# Mutating a minibinder against a DUF2383 domain-containing protein

The target was a DUF2383 domain-containing protein from Bacillota.

Target sequence: MKIYREIVRNTAMGAQSVDNIIGYIDCEKMKNLVLSQKETMEEFYQKAKSELSEKELEDAQTNPVQRMMLKAGVKMNAGINSSCSHLASMLIDGYNMGIESVQKCINELNRDGVDVPDLAKDLMKVYDKNIKALRAYL

Starting binder sequence: SLEEEAARILQEETRTADYAWKRALRIAQQPGATEEEYRELTRLMIEVGELSSRLEAVRERMQ

Modelled complex:
Amino acid sequence: MKIYREIVRNTAMGAQSVDNIIGYIDCEKMKNLVLSQKETMEEFYQKAKSELSEKELEDAQTNPVQRMMLKAGVKMNAGINSSCSHLASMLIDGYNMGIESVQKCINELNRDGVDVPDLAKDLMKVYDKNIKALRAYL
Amino acid sequence: SLEEEAARILQEETRTADYAWKRALRIAQQPGATEEEYRELTRLMIEVGELSSRLEAVRERMQ
């Protein structure tokens, strides 16, 4: 249950981050990669959402102030340096922070003797794959 | 020199903006953030804006 709320929050934030940064990306191949990565995160979002009640889903949402501040932070950082190398670095950092958050939930499940859902394991593999693909643009 | 001053300001602005953005990411990962967390993030964003203004002023003097 907590793990599915974490996946919903994490993938929604990831998709929003792509939306915020995509307009700065001049490299066509990198733009296509990042749009594909967003699509994959949206698929994980929908799968995790299906495991939640309406109340649980509402509680998992990032509030508008958090979304606004994240957008402002991306715009400010990417606006100062919009090289594809810097943008790739920002995305990689975001994926690493997402991995940290999901892994903390996985560790809690392991301590409680609760099986880790395949969806969570698959998301971690996808995040690793996304990071590896972005390294070409550093 | 003015060029050296501009470079130092840009470097500081870049570092501060990166830090502010990472703070925004950490805050967004939480269900909610404390008033202190929002205040600190706002302060960082204001600092970046001030550095941007200083950089612009130095660059105008370089012309």

All structures were computed, as was every verdict on whether a change strengthened, weakened or preserved binding; nothing was measured.

## Helix 1, the loop and their neighbors

Round 1 made R26→I in the binder's helix 1 and Q30→D in the following loop. The variant was predicted to be a worse binder than the running best, at this point the starting design. I26 still lay against target M97 but could not replace the arginine's salt bridge to target E100. D30 kept a backbone hydrogen bond to target Q66 and lost the one to target R9. Either loss could have mattered.

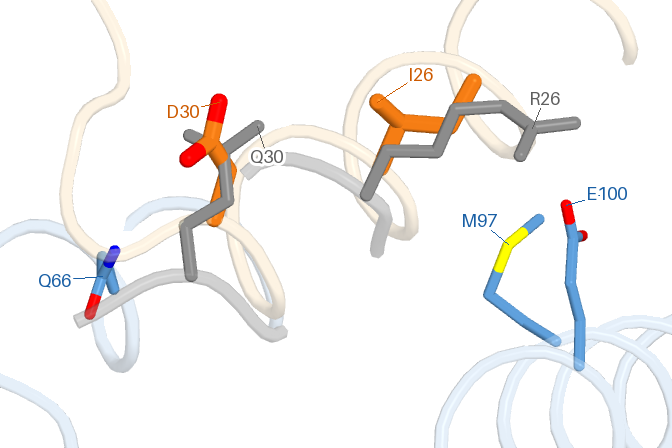
R26→I and Q30→D near target Q66, M97 and E100, with old side chains gray, new ones orange and target residues blue. In every panel, a dashed line is a polar contact in that particular model; the text goes by what most predictions agree on, which may be fewer bonds.

Round 2 put A28→V in helix 1 and L41→K in helix 2, and the pair loosened predicted binding greatly. A28 had rested against target M13, and L41 against target M69. The variant could not be placed reliably on the target, so its contacts were unknown. Crowding by the branched valine and a charge beside a nonpolar methionine were both plausible causes.

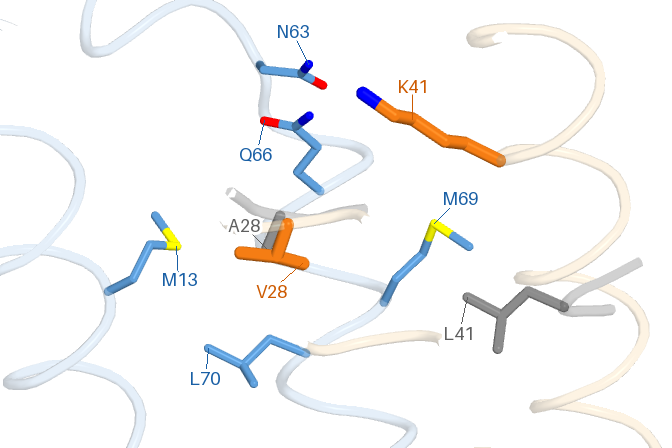
A28→V and L41→K with target M13, Q66, M69 and L70.

Round 3, A17→Q with A20→L in helix 1, underperformed the running best by a wide computed margin. A17 had fitted against target M76 and N77, while A20 had only grazed target M76. Again no dependable complex emerged. Both mutations added bulk, perhaps where the helix approached the target too closely to accept it.

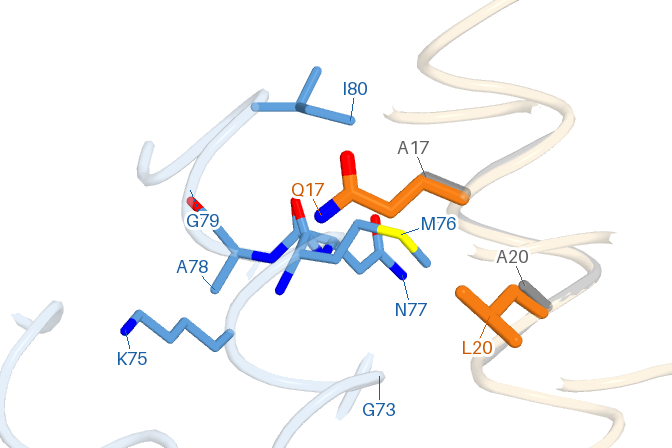
A17→Q and A20→L laid onto the earlier design's pose, near target M76, N77 and I80.

## Around the target's methionines

Round 4 combined L25→M in helix 1 with M45→F in helix 2, and the modelled variant appeared to be a stronger binder. M25 kept the leucine's contacts with target L70 and M97 and also reached target M13. F45 retained target A72 and M76 and extended over target M69 and G73. A flat ring suits the shallow surface that alanine and glycine leave on a helix, though neither mutation was tested alone. Both were carried forward.

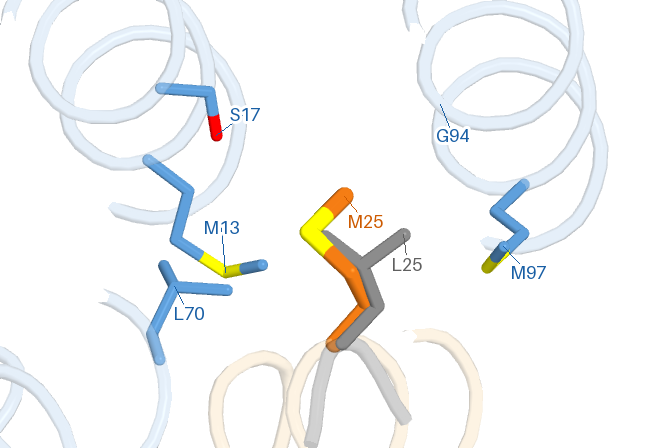
L25→M among target M13, L70, G94 and M97.

Round 5 introduced E13→K and R26→G in helix 1, giving a worse predicted binder than the running best. K13 lay against target I80 just as the glutamate had. G26 gave up the salt bridge to target E100 and most of the contact with target M97, and glycine also tends to destabilize helices. As in round 1, removing the arginine coincided with a setback.

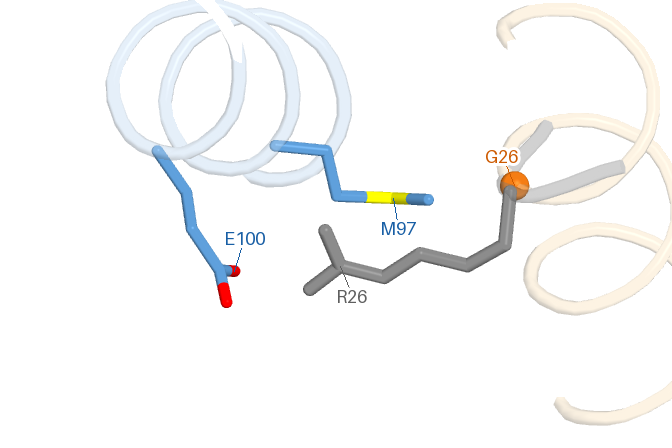
R26→G beside target M97 and E100.

Round 6 added Q29→R at the end of helix 1 and G32→D in the loop, which loosened modelled binding. Q29 had touched target M13 and hydrogen-bonded to the backbone of target M97. R29 instead bonded to the backbone of target G94 and leaned on target M97. Position 32 hardly met target Q66 in either form. The longer arginine may have fitted less well, or the loop may have needed glycine's flexibility.

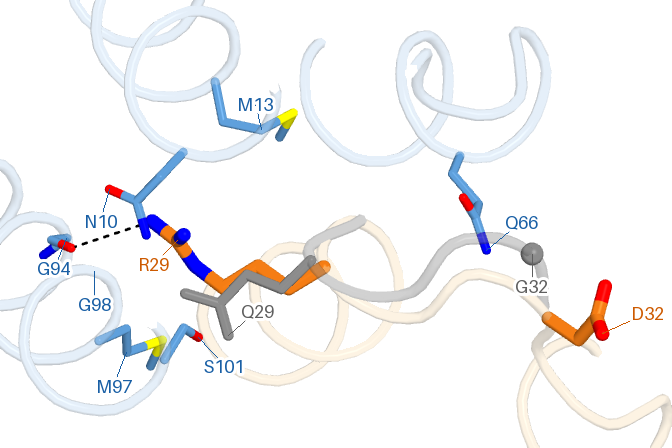
Q29→R and G32→D with target M13, Q66, G94 and M97.

Round 7, A24→M in helix 1 with L41→P in helix 2, was computed to fall short of the running best. M24 gained a firm contact with target M69, but P41 lost the leucine's hold on that same residue. The backbone hydrogen bond from binder I27 to target Q66 also went, as did binder Y38's contact with target V65. Proline may have distorted helix 2.

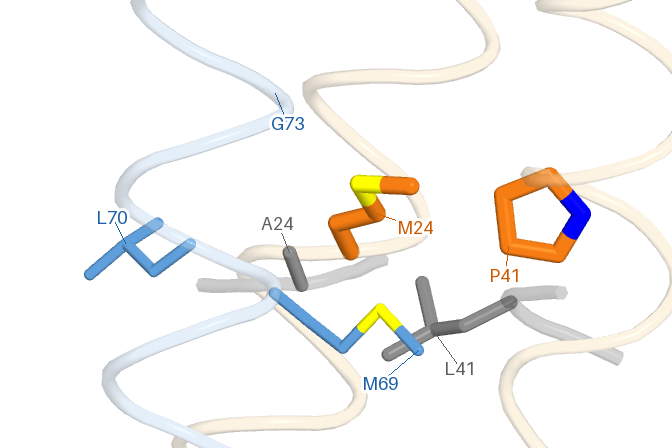
A24→M and L41→P near target M69, L70 and G73.

## The target-facing side of helix 1

Round 8 made W21→F and returned position 25 to leucine with M25→L. In the model, the result seemed a stronger binder. F21 kept target G73, V74 and M90, picked up target N77, and let go of target D93 and M97. L25 traded target M13 for target D93 and G94 while keeping target L70 and M97. Binder A24 and A28 settled against target L70, although binder K22 lost its salt bridge to target D93. The smaller ring may have let the helix seat more snugly. This variant became the running best.

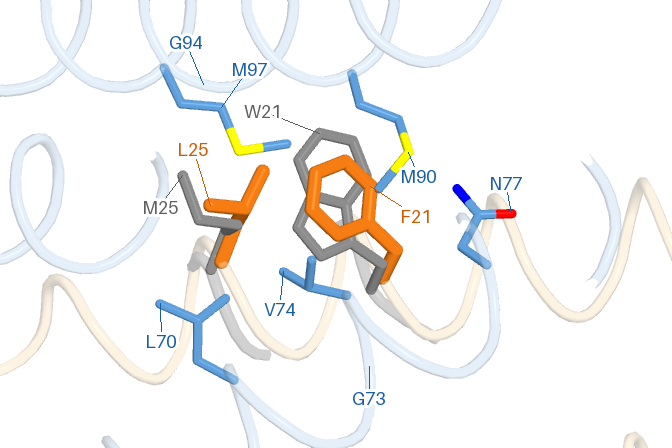
W21→F and M25→L among target L70, G73, V74, N77, M90 and M97.

Round 9 brought E13→M and T14→K, earlier in helix 1, and yielded a better predicted binder than the running best. Binder M13 offered target I80 a nonpolar partner in place of a charged one. T14 had only brushed the target, whereas K14 lay along target I80 and N81, probably using the hydrocarbon part of its long side chain. Binder A17 also regained contact with target M76. Both mutations were kept, with their separate shares unknown.

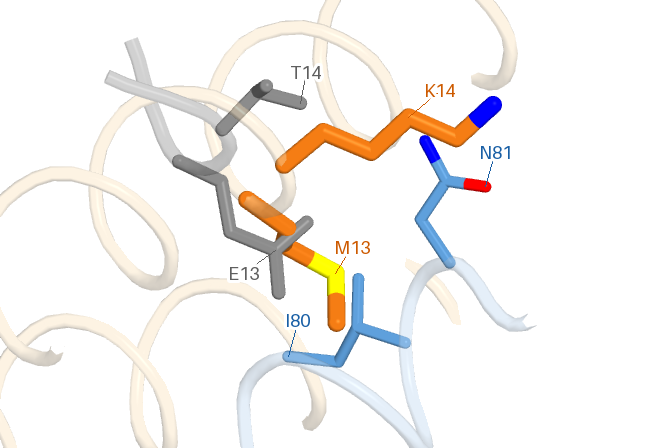
T14→K and E13→M beside target I80 and N81.

Round 10 paired D18→I in helix 1 with L41→A in helix 2, sharply loosening computed binding. D18 had made side-chain hydrogen bonds to target N77 and H86. Isoleucine could make neither, keeping the backbone bond to target N77 and merely resting against target H86. A41 was too short to cover target M69, and binder A28 and Q29 lost their hydrogen bonds to target R9. Polar and nonpolar contacts had suffered together.

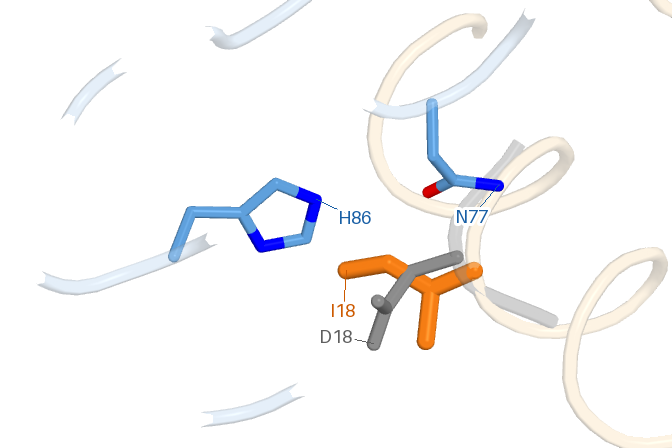
D18→I next to target N77 and H86.

Round 11, A17→P with L25→N, ranked far below the running best in predicted binding. No trustworthy arrangement of the complex was found. Proline at position 17, which faced target M76 and N77, probably disrupted helix 1. Asparagine put a polar amide where leucine had covered target L70 and M97. Either could have been enough.

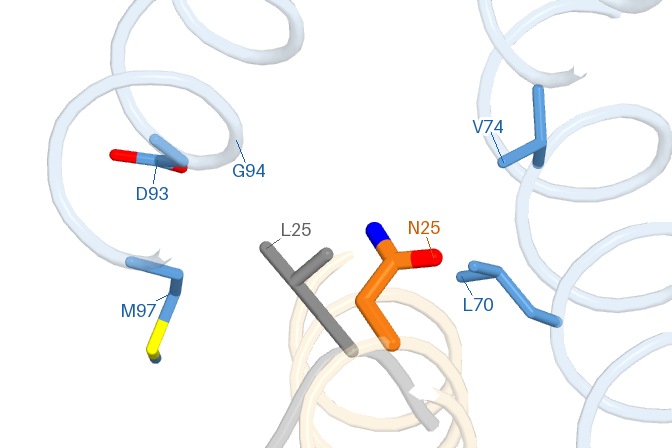
L25→N laid onto the earlier design's pose, near target L70, D93, G94 and M97.

Round 12 shrank two central side chains with F21→V and L25→A, and the modelled variant looked much weaker as a binder. V21 still met target G73, V74 and N77 but no longer reached target L70 or M90. A25 retained only target M97. Both replacements were nonpolar, which suggested that this surface needed enough volume as well as hydrophobicity.

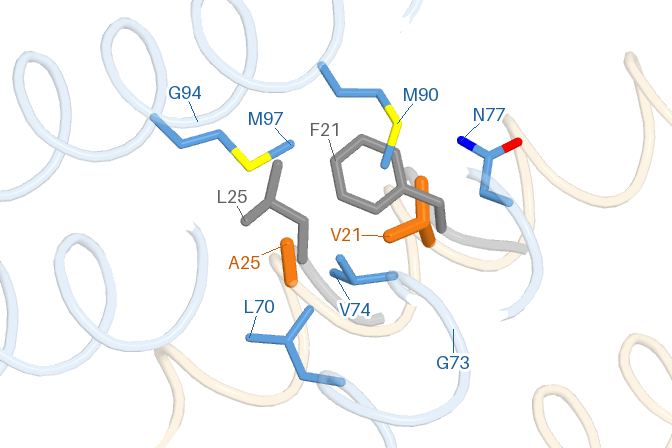
F21→V and L25→A with target L70, V74, N77, M90 and M97.

## Target I80, N77 and Q66

Round 13 tried M13→I and A28→L in helix 1, producing a far worse predicted binder than the running best. I13 kept the contact with target I80. L28 held on to target R9 and L70 and added target Q66, but binder Y38 lost its contact with target Q66 and binder Q29 its hydrogen bond to target R9. The leucine may have displaced its neighbors, although these shifts did not fully explain so large a drop.

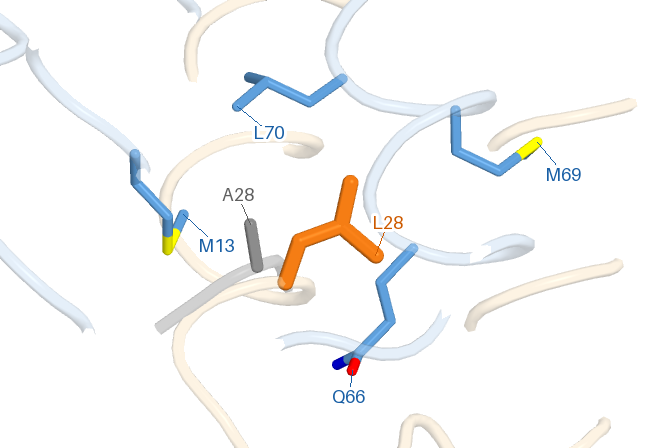
A28→L among target M13, Q66, M69 and L70.

Round 14 installed D18→N in helix 1 and Q30→N in the loop, roughly preserving predicted binding. N18 still hydrogen-bonded to target N77, and it touched target H86 without bonding to it. N30 kept the backbone bond to target Q66. Position 18 therefore seemed to tolerate losing its charge when a similar polar shape remained. The running best was left unchanged.

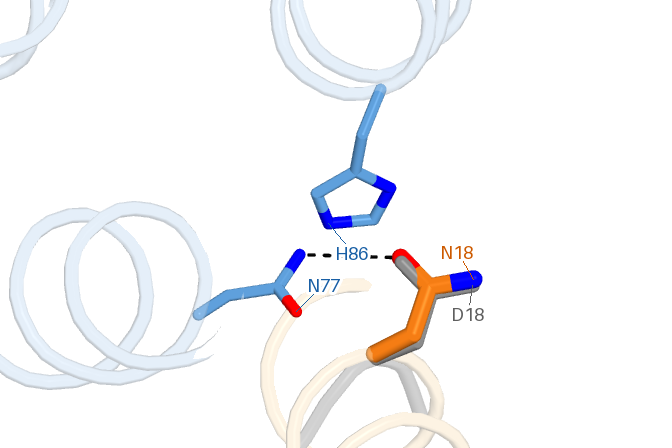
D18→N beside target N77 and H86.

Round 15, L25→N with A28→V, trailed the running best badly in the calculations. N25 lost target L70, D93 and G94, keeping only target M97. V28 touched target M13, Q66 and L70 but lacked the alanine's backbone hydrogen bond to target R9. Each mutation had already appeared in a failed pair, consistent with a need for a sizable nonpolar residue at 25 and a small one at 28.

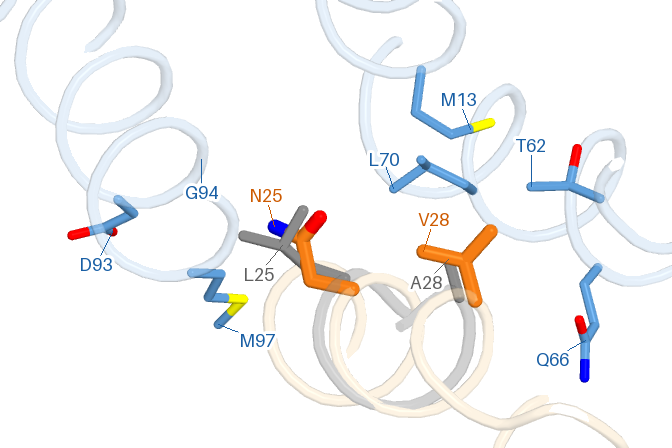
A28→V and L25→N with target M13, Q66, L70, G94 and M97.

Round 16 made F21→Y in helix 1 and A33→V in the loop, and the modelled variant seemed a weaker binder. Y21 kept the phenylalanine's contacts and added a hydrogen bond to the backbone of target M90, while V33 came to rest on target Q66. However, binder K14 slipped off target I80, and binder Y38 off target Q66. The new bond may not have repaid the cost of burying a hydroxyl, but the contacts left the cause open.

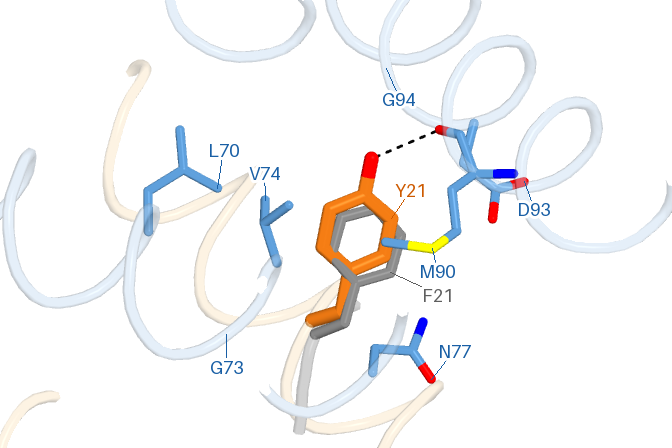
F21→Y among target L70, V74, N77, M90 and D93.

## Along the target helix from V65 to N77

Round 17 combined A24→G in helix 1 with Y38→R in helix 2, making a worse predicted binder than the running best. Without its methyl group, position 24 scarcely reached target L70. Y38 had spread across target V65, Q66 and M69, whereas R38 kept only the methionine. A flexible, charged chain was probably a poor substitute for a broad ring.

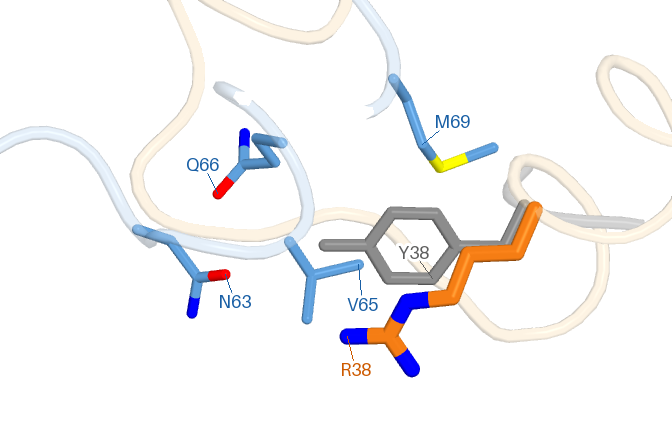
Y38→R near target V65, Q66 and M69.

Round 18 placed A17→W and D18→Y in helix 1, and predicted binding loosened drastically. The complex was too uncertain for contacts to be read. Large rings had replaced the alanine against target M76 and N77 and the aspartate bonded to target N77 and H86. Lack of room was a likely explanation.

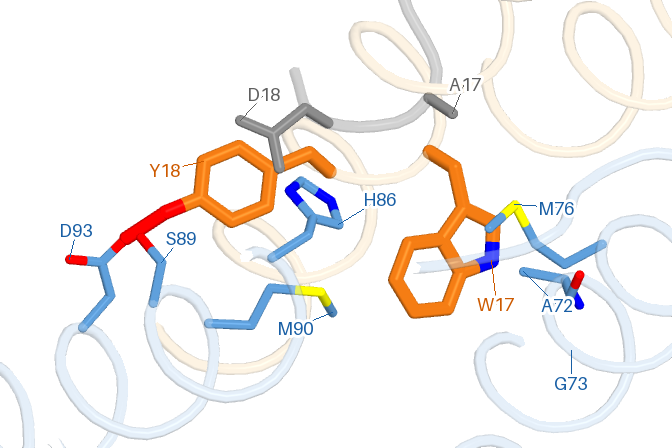
A17→W and D18→Y with target G73, M76, H86 and M90.

Round 19, K22→D with A28→I in helix 1, fell far behind the running best in computed binding. This variant also found no convincing position on the target. K22 had been only loosely near target D93, but aspartate there could have repelled it. Isoleucine added branched bulk where A28 had nestled against target L70, and every enlargement of that alanine had accompanied a large loss.

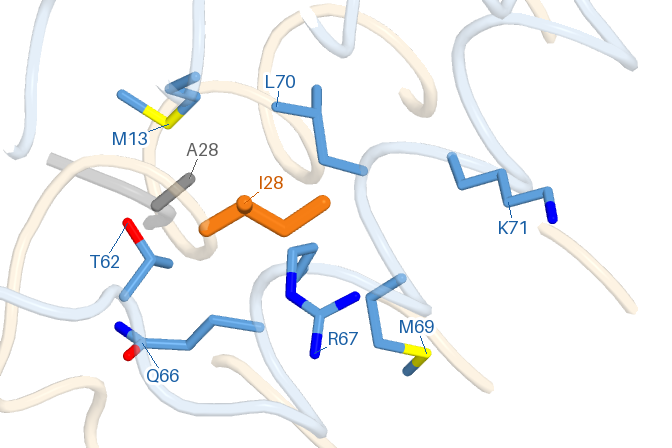
A28→I laid onto the earlier design's pose, near target M13, Q66, M69 and L70.

## The interface as a whole

The overall best was the round 9 design, carrying E13→M, T14→K, W21→F and M45→F. It was predicted to bind far better than the starting design, with a confidently modelled interface.

Final binder sequence: SLEEEAARILQEMKRTADYAFKRALRIAQQPGATEEEYRELTRLFIEVGELSSRLEAVRERMQ

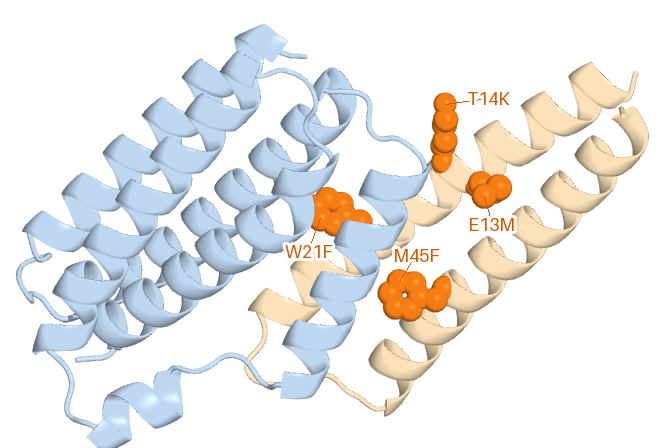
The final complex, with the target pale blue, the binder pale orange and the side chains that differ from the start as orange spheres.

Because mutations came in pairs, each positional preference remained an inference. The predictions favored a well-filled nonpolar center, with binder F21 against target L70, G73, V74, N77 and M90, and binder L25 spanning target L70 and M97. On helix 2 they favored rings at binder 38 and 45 and leucine at 41, covering the target from V65 to M76. Long side chains at binder 13 and 14, here methionine and lysine, suited target I80.

Around that center, the predictions favored aspartate or asparagine at binder 18 for target N77, arginine at 26 for target E100, and glutamine at 29 for target R9 and S101. They also favored keeping alanine at binder 17, 24 and 28, where helix 1 lay close to the target. The changes to avoid, on these predictions, were added bulk at 17 or 28, a small or polar residue at 25, loss of the ring at 21 or the leucine at 41, and proline or glycine within the binding helices.